The target is a bacterial DUF2237 domain-containing protein, and the sequence used here may be just one domain of it: MCAVVTDEFLQFSLRQGNDLITPWPSMDFAGLLAGDRWCLCAARWLQAYEAGVAPKVRLEATHERALDIIPLATLEAFAAE

Its binding site consists mostly of loops, flanked by a helix and a strand. The binder is an antibody Fv, which starts as: VH: QVQLVQSGAEVKKPGSSVKVSCKASGGNFKYFTISWVRQAPGQGLEWMGWITILAGKTNYAQKFQGRVIITADESSNTAYMELNSLKSEDTAVYYCAKFRRTKPTGYGRREAGGFDIWGQGTMVTVSS VL: DIVLTQTPLSLPVSLGDQASISCRSSQSLVSSNGNNQLHWYLQKPGQSPKLLIYKGSNRFSGVPDRFSGSGSGTDFTLKISRVEAEDLGVYFCSQILQFESITFGAGTKLELK

Predicted structure:
């Protein structure tokens, strides 16, 4: 599923062992900033949702398999513009 | 336009410590990764470590592990490098430098791009 | 640590000459996405380094097109098609492949004959 990340989500993800901020040059990855569009697994999004820091999602860029874990109404409530 | 302005030159005795500041203006400091790089007189460049401000996370070159402390203060947009147990071999110009991030295209990641903005340098002289 | 070996260490030129500087790495600088994590800087006398070329061949903003970078993996070259007075100084290659071990070449001094 694809989302528009925030500072709160990025910092939460770091604490959960998913560091999306720190540069990782061997992967040619400079880190994300708030406002960046990023595709993450539904489980990582749901983890953030349960902690109250889930980012807004781009429904048109979200795989339908996200509904296996996340109700459609929940996803629609978090739709990005 | 991002600028990095460093504190003034320092003269220190062996065994003491130095703390050099690097104040950012322009851009958004919390999204920076700031490196410290030094250059002894007539010598090349040596990377010491960096801090990723938003993550609050540091990485140090093994040579400096245990002697260098890199910190940042978001309220003042300032990064700091503290080097302890100074020796004459630590006499150098100390630079701060910002790590470059490319602009992503769509859902792509930001790619690395070297150090795009450098401070003016701070001369630290260690003499007995 | 990844060792970067620059040649030559000193390059005397006349203005208008073509100049070529080599950087050889002790191991491949290719990141997982195929990009070269090798960068070039110019340090003019009394100044801090400035970025010229990033990821092997990309000119940084404001860098004249007489500067070009080439190479891949372990062997990289910086070329200046027509040396101008403002190009004099020390050129450094740098690798940022491993974040705990960022290294620089020893430098190549571009100077007038």
């Amino acid at each position: 599923m694809c989302a528009v990340v925030t500072d709160e989500f990025l910092q939460f993800s770091l604490r959960q062992g998913n560091d999306l901020i720190t540069p990782w040059p061997s992967m040619d990855f400079a880190g994300l900033l708030a406002g960046d569009r990023w595709c993450l697994c539904a489980a990582r999004w749901l983890q953030a949702y349960e902690a109250g820091v889930a980012p807004k999602v781009r429904l048109e860029a979200t795989h339908e398999r996200a509904l296996d874990i996340i109700p459609l109404a929940t996803l629609e409530a978090f739709a990005a513009e | 336009q991002v600028q990095l302005v460093q504190s003034g030159a320092e003269v220190k005795k062996p065994g003491s410590s130095v703390k050099v500041s690097c104040k950012a203006s322009g851009g958004n400091f919390k999204y920076f990764t700031i490196s410290w790089v030094r250059q002894a007189p007539g010598q090349g460049l040596e990377w010491m470590g960096w801090i990723t401000i938003l993550a609050g996370k540091t990485n140090y070159a093994q040579k400096f592990q245990g002697r260098v402390i890199i910190t940042a203060d978001e309220s003042s947009n300032t990064a700091y490098m503290e080097l302890n147990s100074l020796k004459s071999e630590d006499t150098a110009v100390y630079y701060c430098a910002k790590f470059r991030r490319t602009k992503p295209t769509g859902y792509g990641r930001r790619e690395a791009g070297g150090f795009d903005i450098w401070g003016q340098g701070t001369m630290v002289t260690v003499s007995s | 640590d990844i060792v970067l070996t620059q040649t030559p260490l000193s390059l005397p030129v006349s203005l208008g000459d073509q100049a070529s500087i080599s950087c050889r790495s002790s191991q491949s600088l290719v990141s997982s996405n195929g990009n070269n994590q090798l960068h070039w800087y110019l340090q003019k006398p009394g100044q801090s380094p400035k970025l010229l070329i990033y990821k092997g061949s990309n000119r940084f903003s404001g860098v004249p097109d007489r500067f070009s970078g080439s190479g891949s993996g372990t062997d990289f070259t910086l070329k200046i098609s027509r040396v101008e007075a403002e190009d004099l100084g020390v050129y450094f290659c740098s690798q940022i492949l491993q974040f705990e071990s960022i290294t620089f070449g020893a430098g190549t001094k571009l100077e007038l004959k």

All structures and effects on binding come from computation, and none is measured. Binder residues carry H: for the heavy chain or L: for the light chain, while target residues have no prefix. Numbering runs sequentially along each chain, without an antibody scheme. Each step modifies the reference, the best design so far, and is compared with it.

## Step 1: H:Leu54 and H:Glu111

What do H:Leu54Asp and H:Glu111Pro do together?

They are expected to reduce affinity and are dropped. In CDR-H2, H:Leu54 rests against Gln11 and Ile21. Aspartate adds a hydrogen bond to Gln11 but brings negative charge near Asp7. In CDR-H3, proline removes a similar repulsion with Asp28, yet only grazes that residue. The new repulsion or a stiffer loop could be responsible.

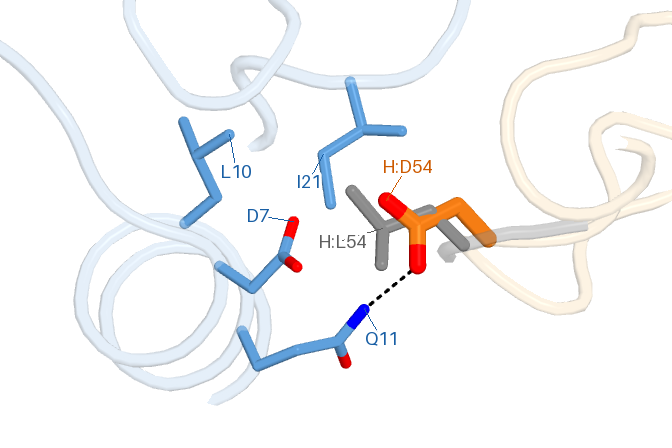
H:Leu54Asp beside Asp7, Gln11 and Ile21, with the old side chain gray, the new one orange and target residues blue. In every panel, a dashed line is a polar contact in that particular model; some don't hold up in repeat predictions, and the text doesn't count them.

## Step 2: H:Tyr107 and L:Gly56

How does the design fare with H:Tyr107Gly and L:Gly56Ala?

Predicted affinity is about the same, so the reference stays. H:Tyr107 in CDR-H3 lies against Cys2, Arg37, Cys39, Arg58 and Ala61 and hydrogen-bonds to Arg58, whereas glycine merely brushes Arg37. The CDR-L2 position has no lasting contact before or after. The tyrosine's broad footprint apparently contributes little.

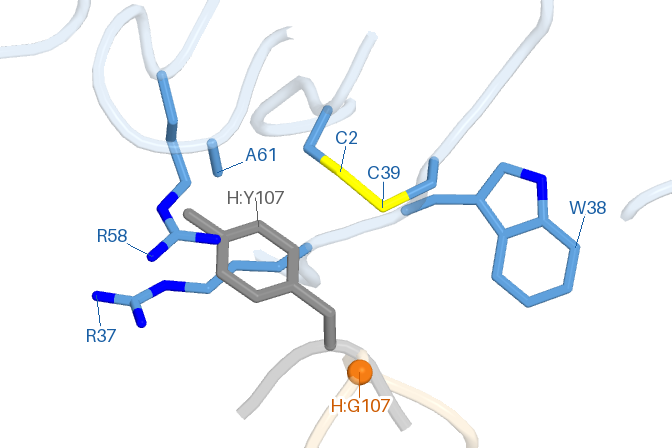
H:Tyr107Gly with Cys2, Arg37, Cys39, Arg58 and Ala61.

## Step 3: H:Thr52 and H:Arg100

What follows from H:Thr52Phe with H:Arg100Ile?

The pair is expected to reduce affinity sharply and is discarded. H:Thr52 in CDR-H2 sits against Ile21 and Pro23, while H:Arg100 in CDR-H3 hardly reaches Ala30. The variant cannot be placed reliably on the target, so its contacts offer no explanation. Phenylalanine may be too bulky, or the arginine may support its own loop.

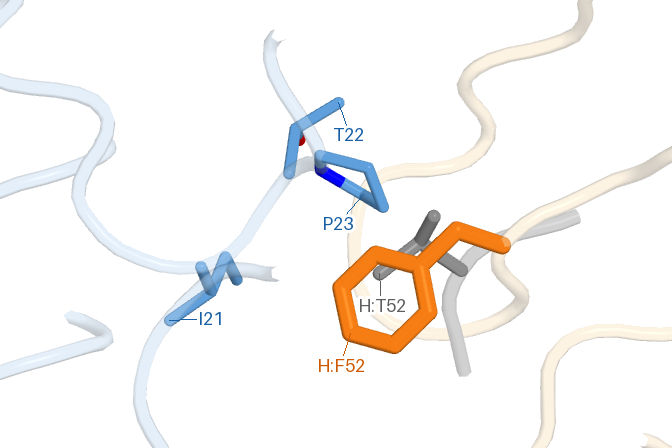
H:Thr52Phe with Ile21, Thr22 and Pro23.

## Step 4: H:Gly106 and L:Asn35

What happens with H:Gly106Val and L:Asn35Ser?

Affinity is expected to hold level, and neither is kept. Valine in CDR-H3 loses the glycine's faint contact with Arg37. Serine in CDR-L1 preserves the asparagine's hydrogen bond to Asp28, so a smaller polar group seems able to do the same job.

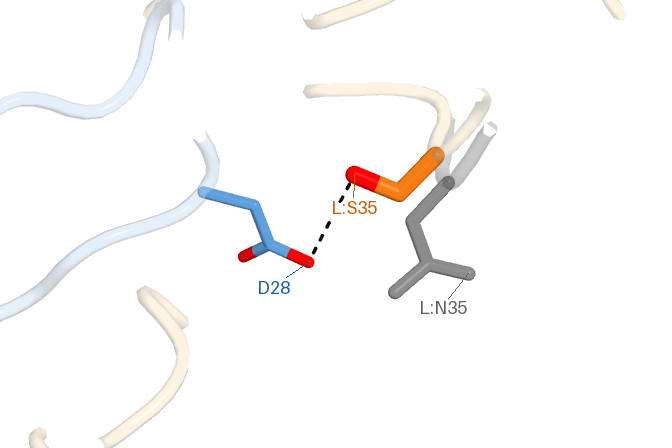
L:Asn35Ser beside Asp28.

## Step 5: H:Gly106

What does H:Gly106Ser do by itself?

It leaves predicted affinity essentially unchanged and is set aside. Serine, like glycine, only skims Arg37. Together with the valine result, this suggests a peripheral position that does not need glycine's flexibility.

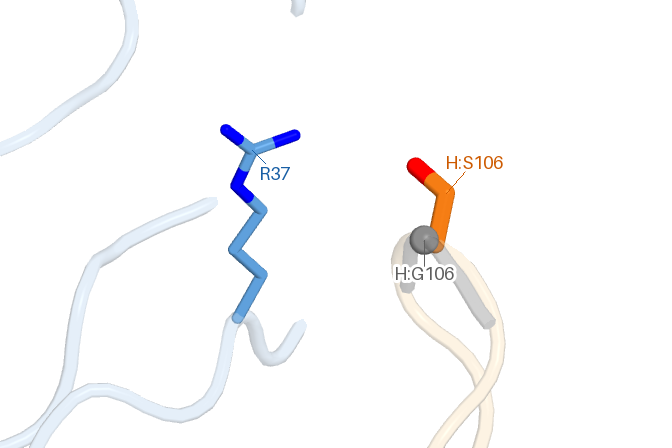
H:Gly106Ser beside Arg37.

## Step 6: L:Asn33

What is the effect of L:Asn33Lys?

It is expected to enhance affinity and gives the new reference. The CDR-L1 asparagine touches Asp28 and hydrogen-bonds to it. Lysine stays against Asp28, now with a backbone hydrogen bond. Positive charge near this acidic residue plausibly helps, although no salt bridge appears.

CDR-H3 also adjusts: H:Arg101 meets Pro23, H:Arg110 meets Ala30, and H:Gly108 bonds to the backbone of Arg37, while H:Phe99 loses its contact with Ala30. Some of the benefit may therefore be indirect.

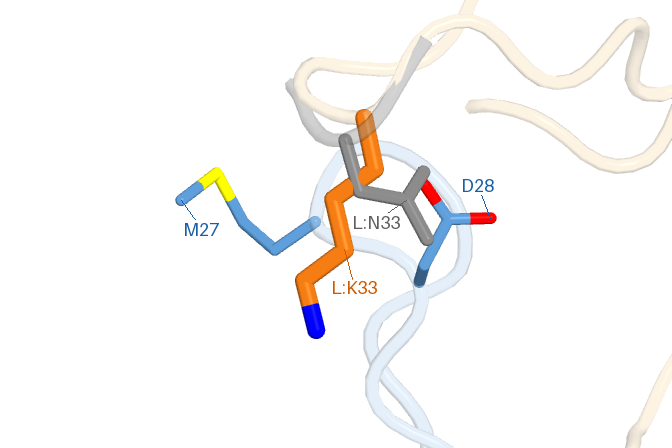
L:Asn33Lys with Met27 and Asp28.

## Step 7: H:Tyr31

How does H:Tyr31Ser compare with this reference?

Little difference in affinity is expected, and it is not adopted. The CDR-H1 tyrosine contacts Asp7 and Leu33 and hydrogen-bonds to Asp7. Serine retains only the Leu33 contact, which suggests that the ring and its hydrogen bond are dispensable.

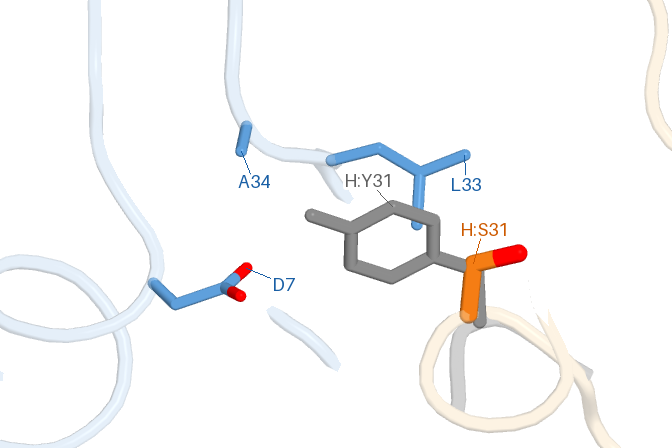
H:Tyr31Ser with Asp7, Leu33 and Ala34.

## Step 8: H:Tyr31 and H:Tyr107

What comes of pairing H:Tyr31Ala with H:Tyr107Trp?

Modelled affinity hardly moves, so the reference stands. Alanine, like serine, keeps Leu33 and gives up Asp7. Tryptophan still meets Cys2, Arg37 and Arg58, but loses Trp38, Cys39 and the hydrogen bond to Arg58. Both positions appear tolerant of differences in size.

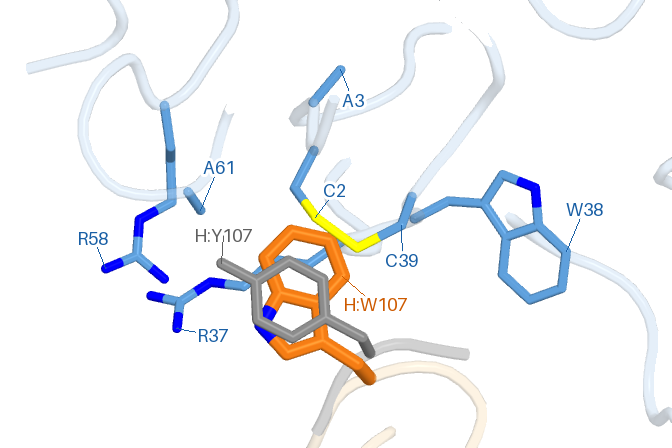
H:Tyr107Trp with Cys2, Arg37, Trp38, Cys39 and Arg58.

## Step 9: H:Gly108

What does H:Gly108Tyr do in CDR-H3?

It is expected to leave affinity much as it is and is not retained. The glycine's backbone hydrogen bond with Arg37 disappears, and tyrosine finds no stable partner. Neighbouring H:Tyr107 also lets go of Cys2, Trp38 and Cys39, another sign that this stretch matters little.

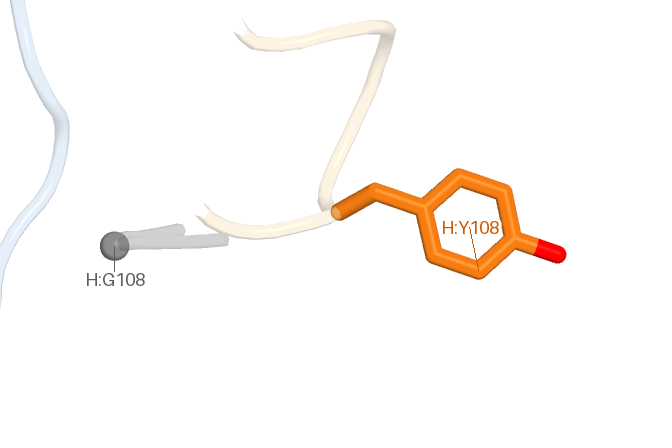
H:Gly108Tyr, with the old binder overlaid on the new pose and no target residue near enough to draw.

## Step 10: L:Phe99

How does the interface respond to L:Phe99Tyr?

Predicted affinity stays level, and phenylalanine remains. Either ring at this CDR-L3 position leans on Trp24. The added hydroxyl makes no hydrogen bond to the target, which may be why it has so little effect.

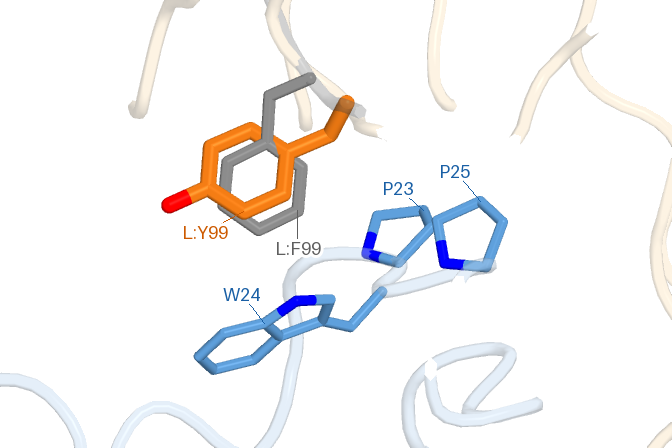
L:Phe99Tyr with Pro23, Trp24 and Pro25.

## Step 11: H:Arg110

What is the result of H:Arg110Phe?

This change is expected to reduce affinity and is rejected. The CDR-H3 arginine lies along Ala30 and Leu33 and forms a salt bridge with Asp36. Phenylalanine touches Leu32 and Asp36 but cannot pair with the charge. Contacts of H:Leu54 with Asp7 and H:Arg101 with Pro23 also vanish. The lost salt bridge is a likely cause, since a nonpolar ring is a poor partner for a carboxylate.

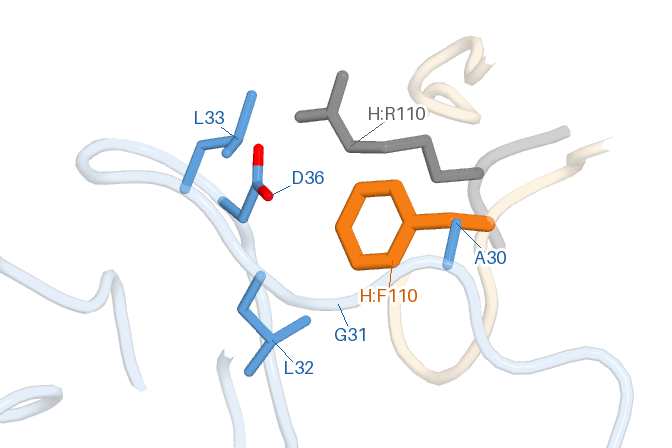
H:Arg110Phe with Ala30, Leu32, Leu33 and Asp36.

## Step 12: H:Lys30 and H:Gly108

Where do H:Lys30Leu and H:Gly108Arg take the design?

Affinity is expected to be similar, and neither goes forward. Leucine in CDR-H1 trades the lysine's salt bridge with Asp7 for a glancing touch. Arginine loses the glycine's backbone bond with Arg37 and makes no lasting contact, though H:Arg101 gains a hydrogen bond to the Ile21 backbone. The Asp7 bridge seems either minor or compensated here.

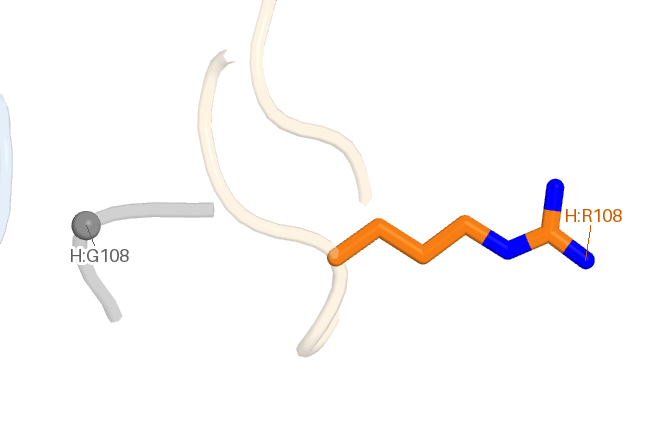
H:Gly108Arg, with the old binder superimposed on the new pose and no target residue within drawing range.

## Step 13: L:Asn35

What about L:Asn35Tyr?

Computed affinity is roughly equal, so asparagine stays. Tyrosine remains against Asp28 but loses the hydrogen bond. Nearby, L:Phe99 gains Thr22 and L:Gln37 no longer packs against Pro25. This particular bond to Asp28 looks optional, perhaps because other CDR-L1 residues also engage the aspartate.

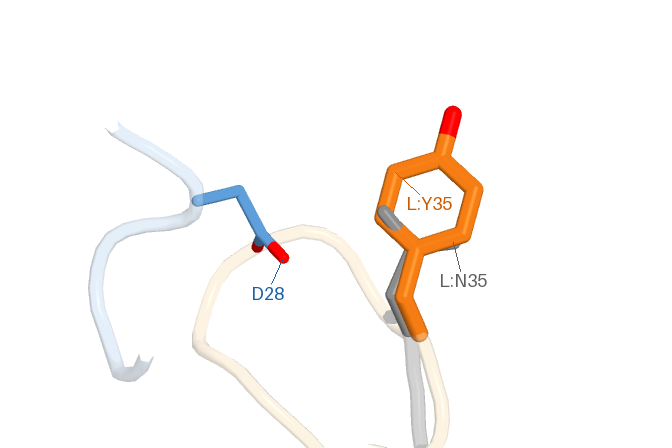
L:Asn35Tyr beside Asp28.

## Step 14: H:Thr52 and H:Tyr107

How do H:Thr52Ile and H:Tyr107Arg fare together?

They are expected to enhance affinity, and both enter the reference. Where threonine touches Ile21, isoleucine settles against Thr22. Arginine gives up the tyrosine's contacts and has no steady partner. Meanwhile H:Lys57 gains a hydrogen bond to Thr22, H:Arg101 gains one to the Ile21 backbone, and L:Phe99 meets Pro23 as H:Trp50 and H:Arg101 leave it.

Isoleucine is branched like threonine but nonpolar, and may fit this loop better than the phenylalanine of step 3. Releasing the tip of CDR-H3 might also let the binder reseat. Neither change is tested alone, so the credit belongs to the pair.

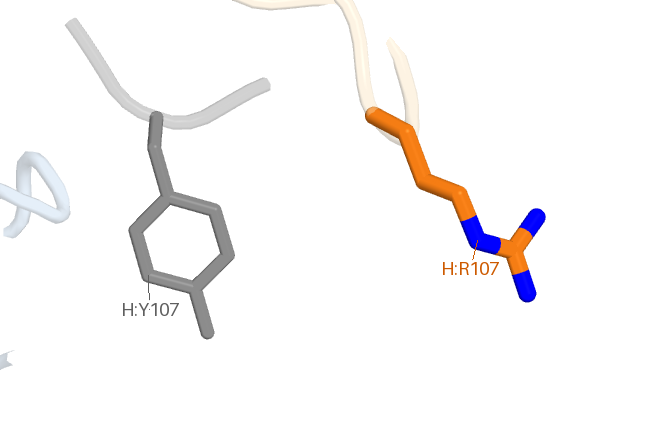
H:Tyr107Arg, with the old binder laid over the new pose and no target residue close enough to show.

## Step 15: H:Tyr31 and L:Ser31

What do H:Tyr31Phe and L:Ser31Asn bring?

No clear shift in affinity is expected, and the reference holds. Phenylalanine loses Asp7 but touches Leu33 and Ala34. In CDR-L1, asparagine preserves the serine's Ser26 contact and Asp28 hydrogen bond, and adds a bond to the Pro25 backbone. That gain may be offset as L:Gln37 loses its bond to Pro25 and L:Lys33 its bond to Asp28.

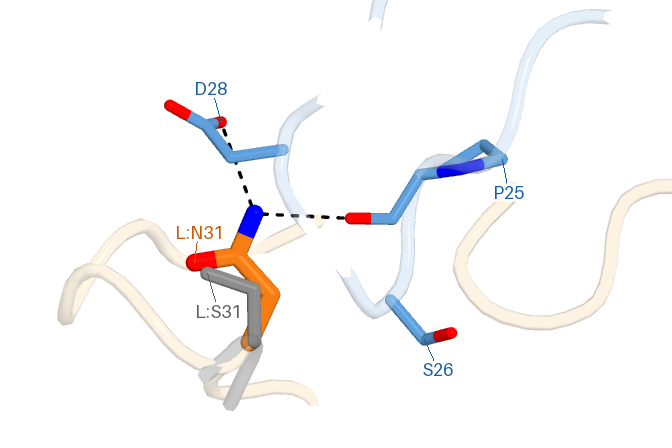
L:Ser31Asn with Pro25, Ser26 and Asp28.

## Step 16: L:Ser31

What does L:Ser31Leu do at the same position?

Leucine is expected to reduce affinity, so serine is retained. It still touches Ser26, but its side chain cannot hydrogen-bond to Asp28. L:Ser32 also loses its backbone bond with Ser26 and its Met27 contact, and L:Lys33 loses its backbone bond to Asp28. Since asparagine is tolerated, the position probably needs a compact polar group to keep CDR-L1 seated.

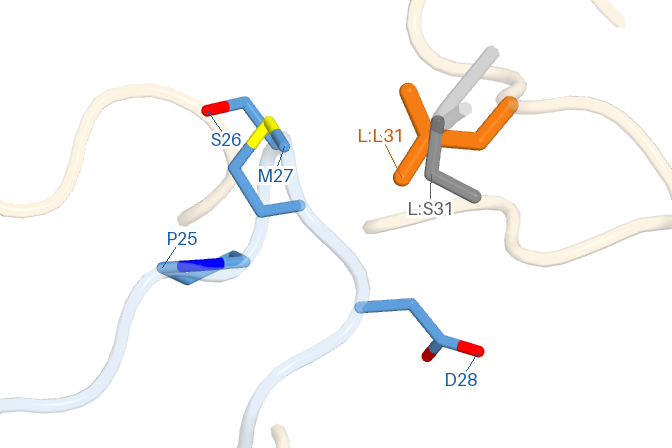
L:Ser31Leu with Pro25, Ser26, Met27 and Asp28.

## Step 17: L:Gly34

How does L:Gly34Lys affect the design?

It is predicted to be neutral for affinity and is left out. Neither residue makes a persistent target contact from this CDR-L1 position. Compared with L:Asn33Lys next door, this suggests that the value of a positive charge depends on its placement.

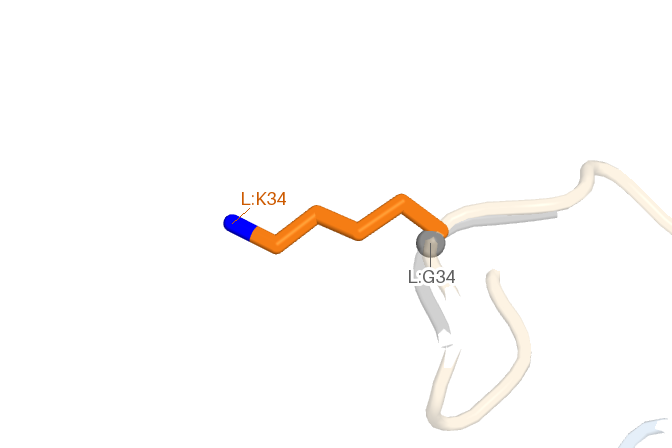
L:Gly34Lys, with no target residue near enough to appear.

## The resulting design

The best design is the reference from step 14: VH: QVQLVQSGAEVKKPGSSVKVSCKASGGNFKYFTISWVRQAPGQGLEWMGWIIILAGKTNYAQKFQGRVIITADESSNTAYMELNSLKSEDTAVYYCAKFRRTKPTGRGRREAGGFDIWGQGTMVTVSS VL: DIVLTQTPLSLPVSLGDQASISCRSSQSLVSSKGNNQLHWYLQKPGQSPKLLIYKGSNRFSGVPDRFSGSGSGTDFTLKISRVEAEDLGVYFCSQILQFESITFGAGTKLELK

Together, L:Asn33Lys, H:Thr52Ile and H:Tyr107Arg are expected to enhance affinity greatly over the start, although confidence in the modelled interface is moderate.

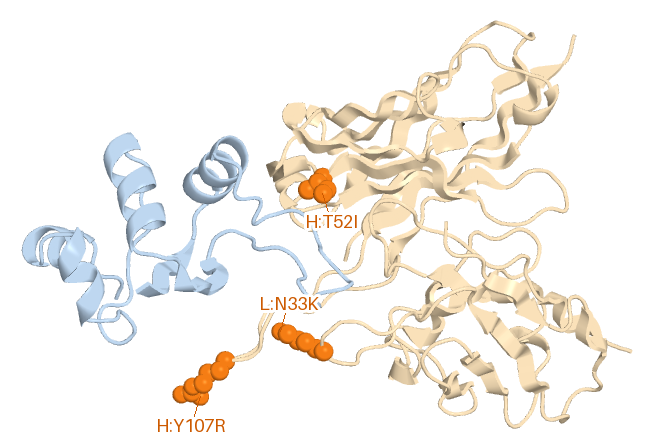
The whole final complex, with the target pale blue, the binder pale orange and side chains that differ from the start as orange spheres.

## What this target wants

The predictions favor a polar CDR-L1 against the loop from Pro25 to Asp28, with a compact hydrogen-bonding side chain at L:31 and lysine at L:33. They also favor arginine at H:110, pairing with Asp36. Along Ile21 to Pro23, the preferred design has isoleucine at H:52, supported only in combination with arginine at H:107, and hydrogen bonds from H:Lys57 and H:Arg101. Positions H:31, H:106 to H:108 and L:35 accept varied side chains.

The predictions argue against a bulky nonpolar group at L:31 or a nonpolar ring at H:110, each of which deprives a target aspartate of a partner. Less certainly, because these changes come in pairs, they disfavor aspartate at H:54 near Asp7 with proline at H:111, and phenylalanine at H:52 with isoleucine at H:100.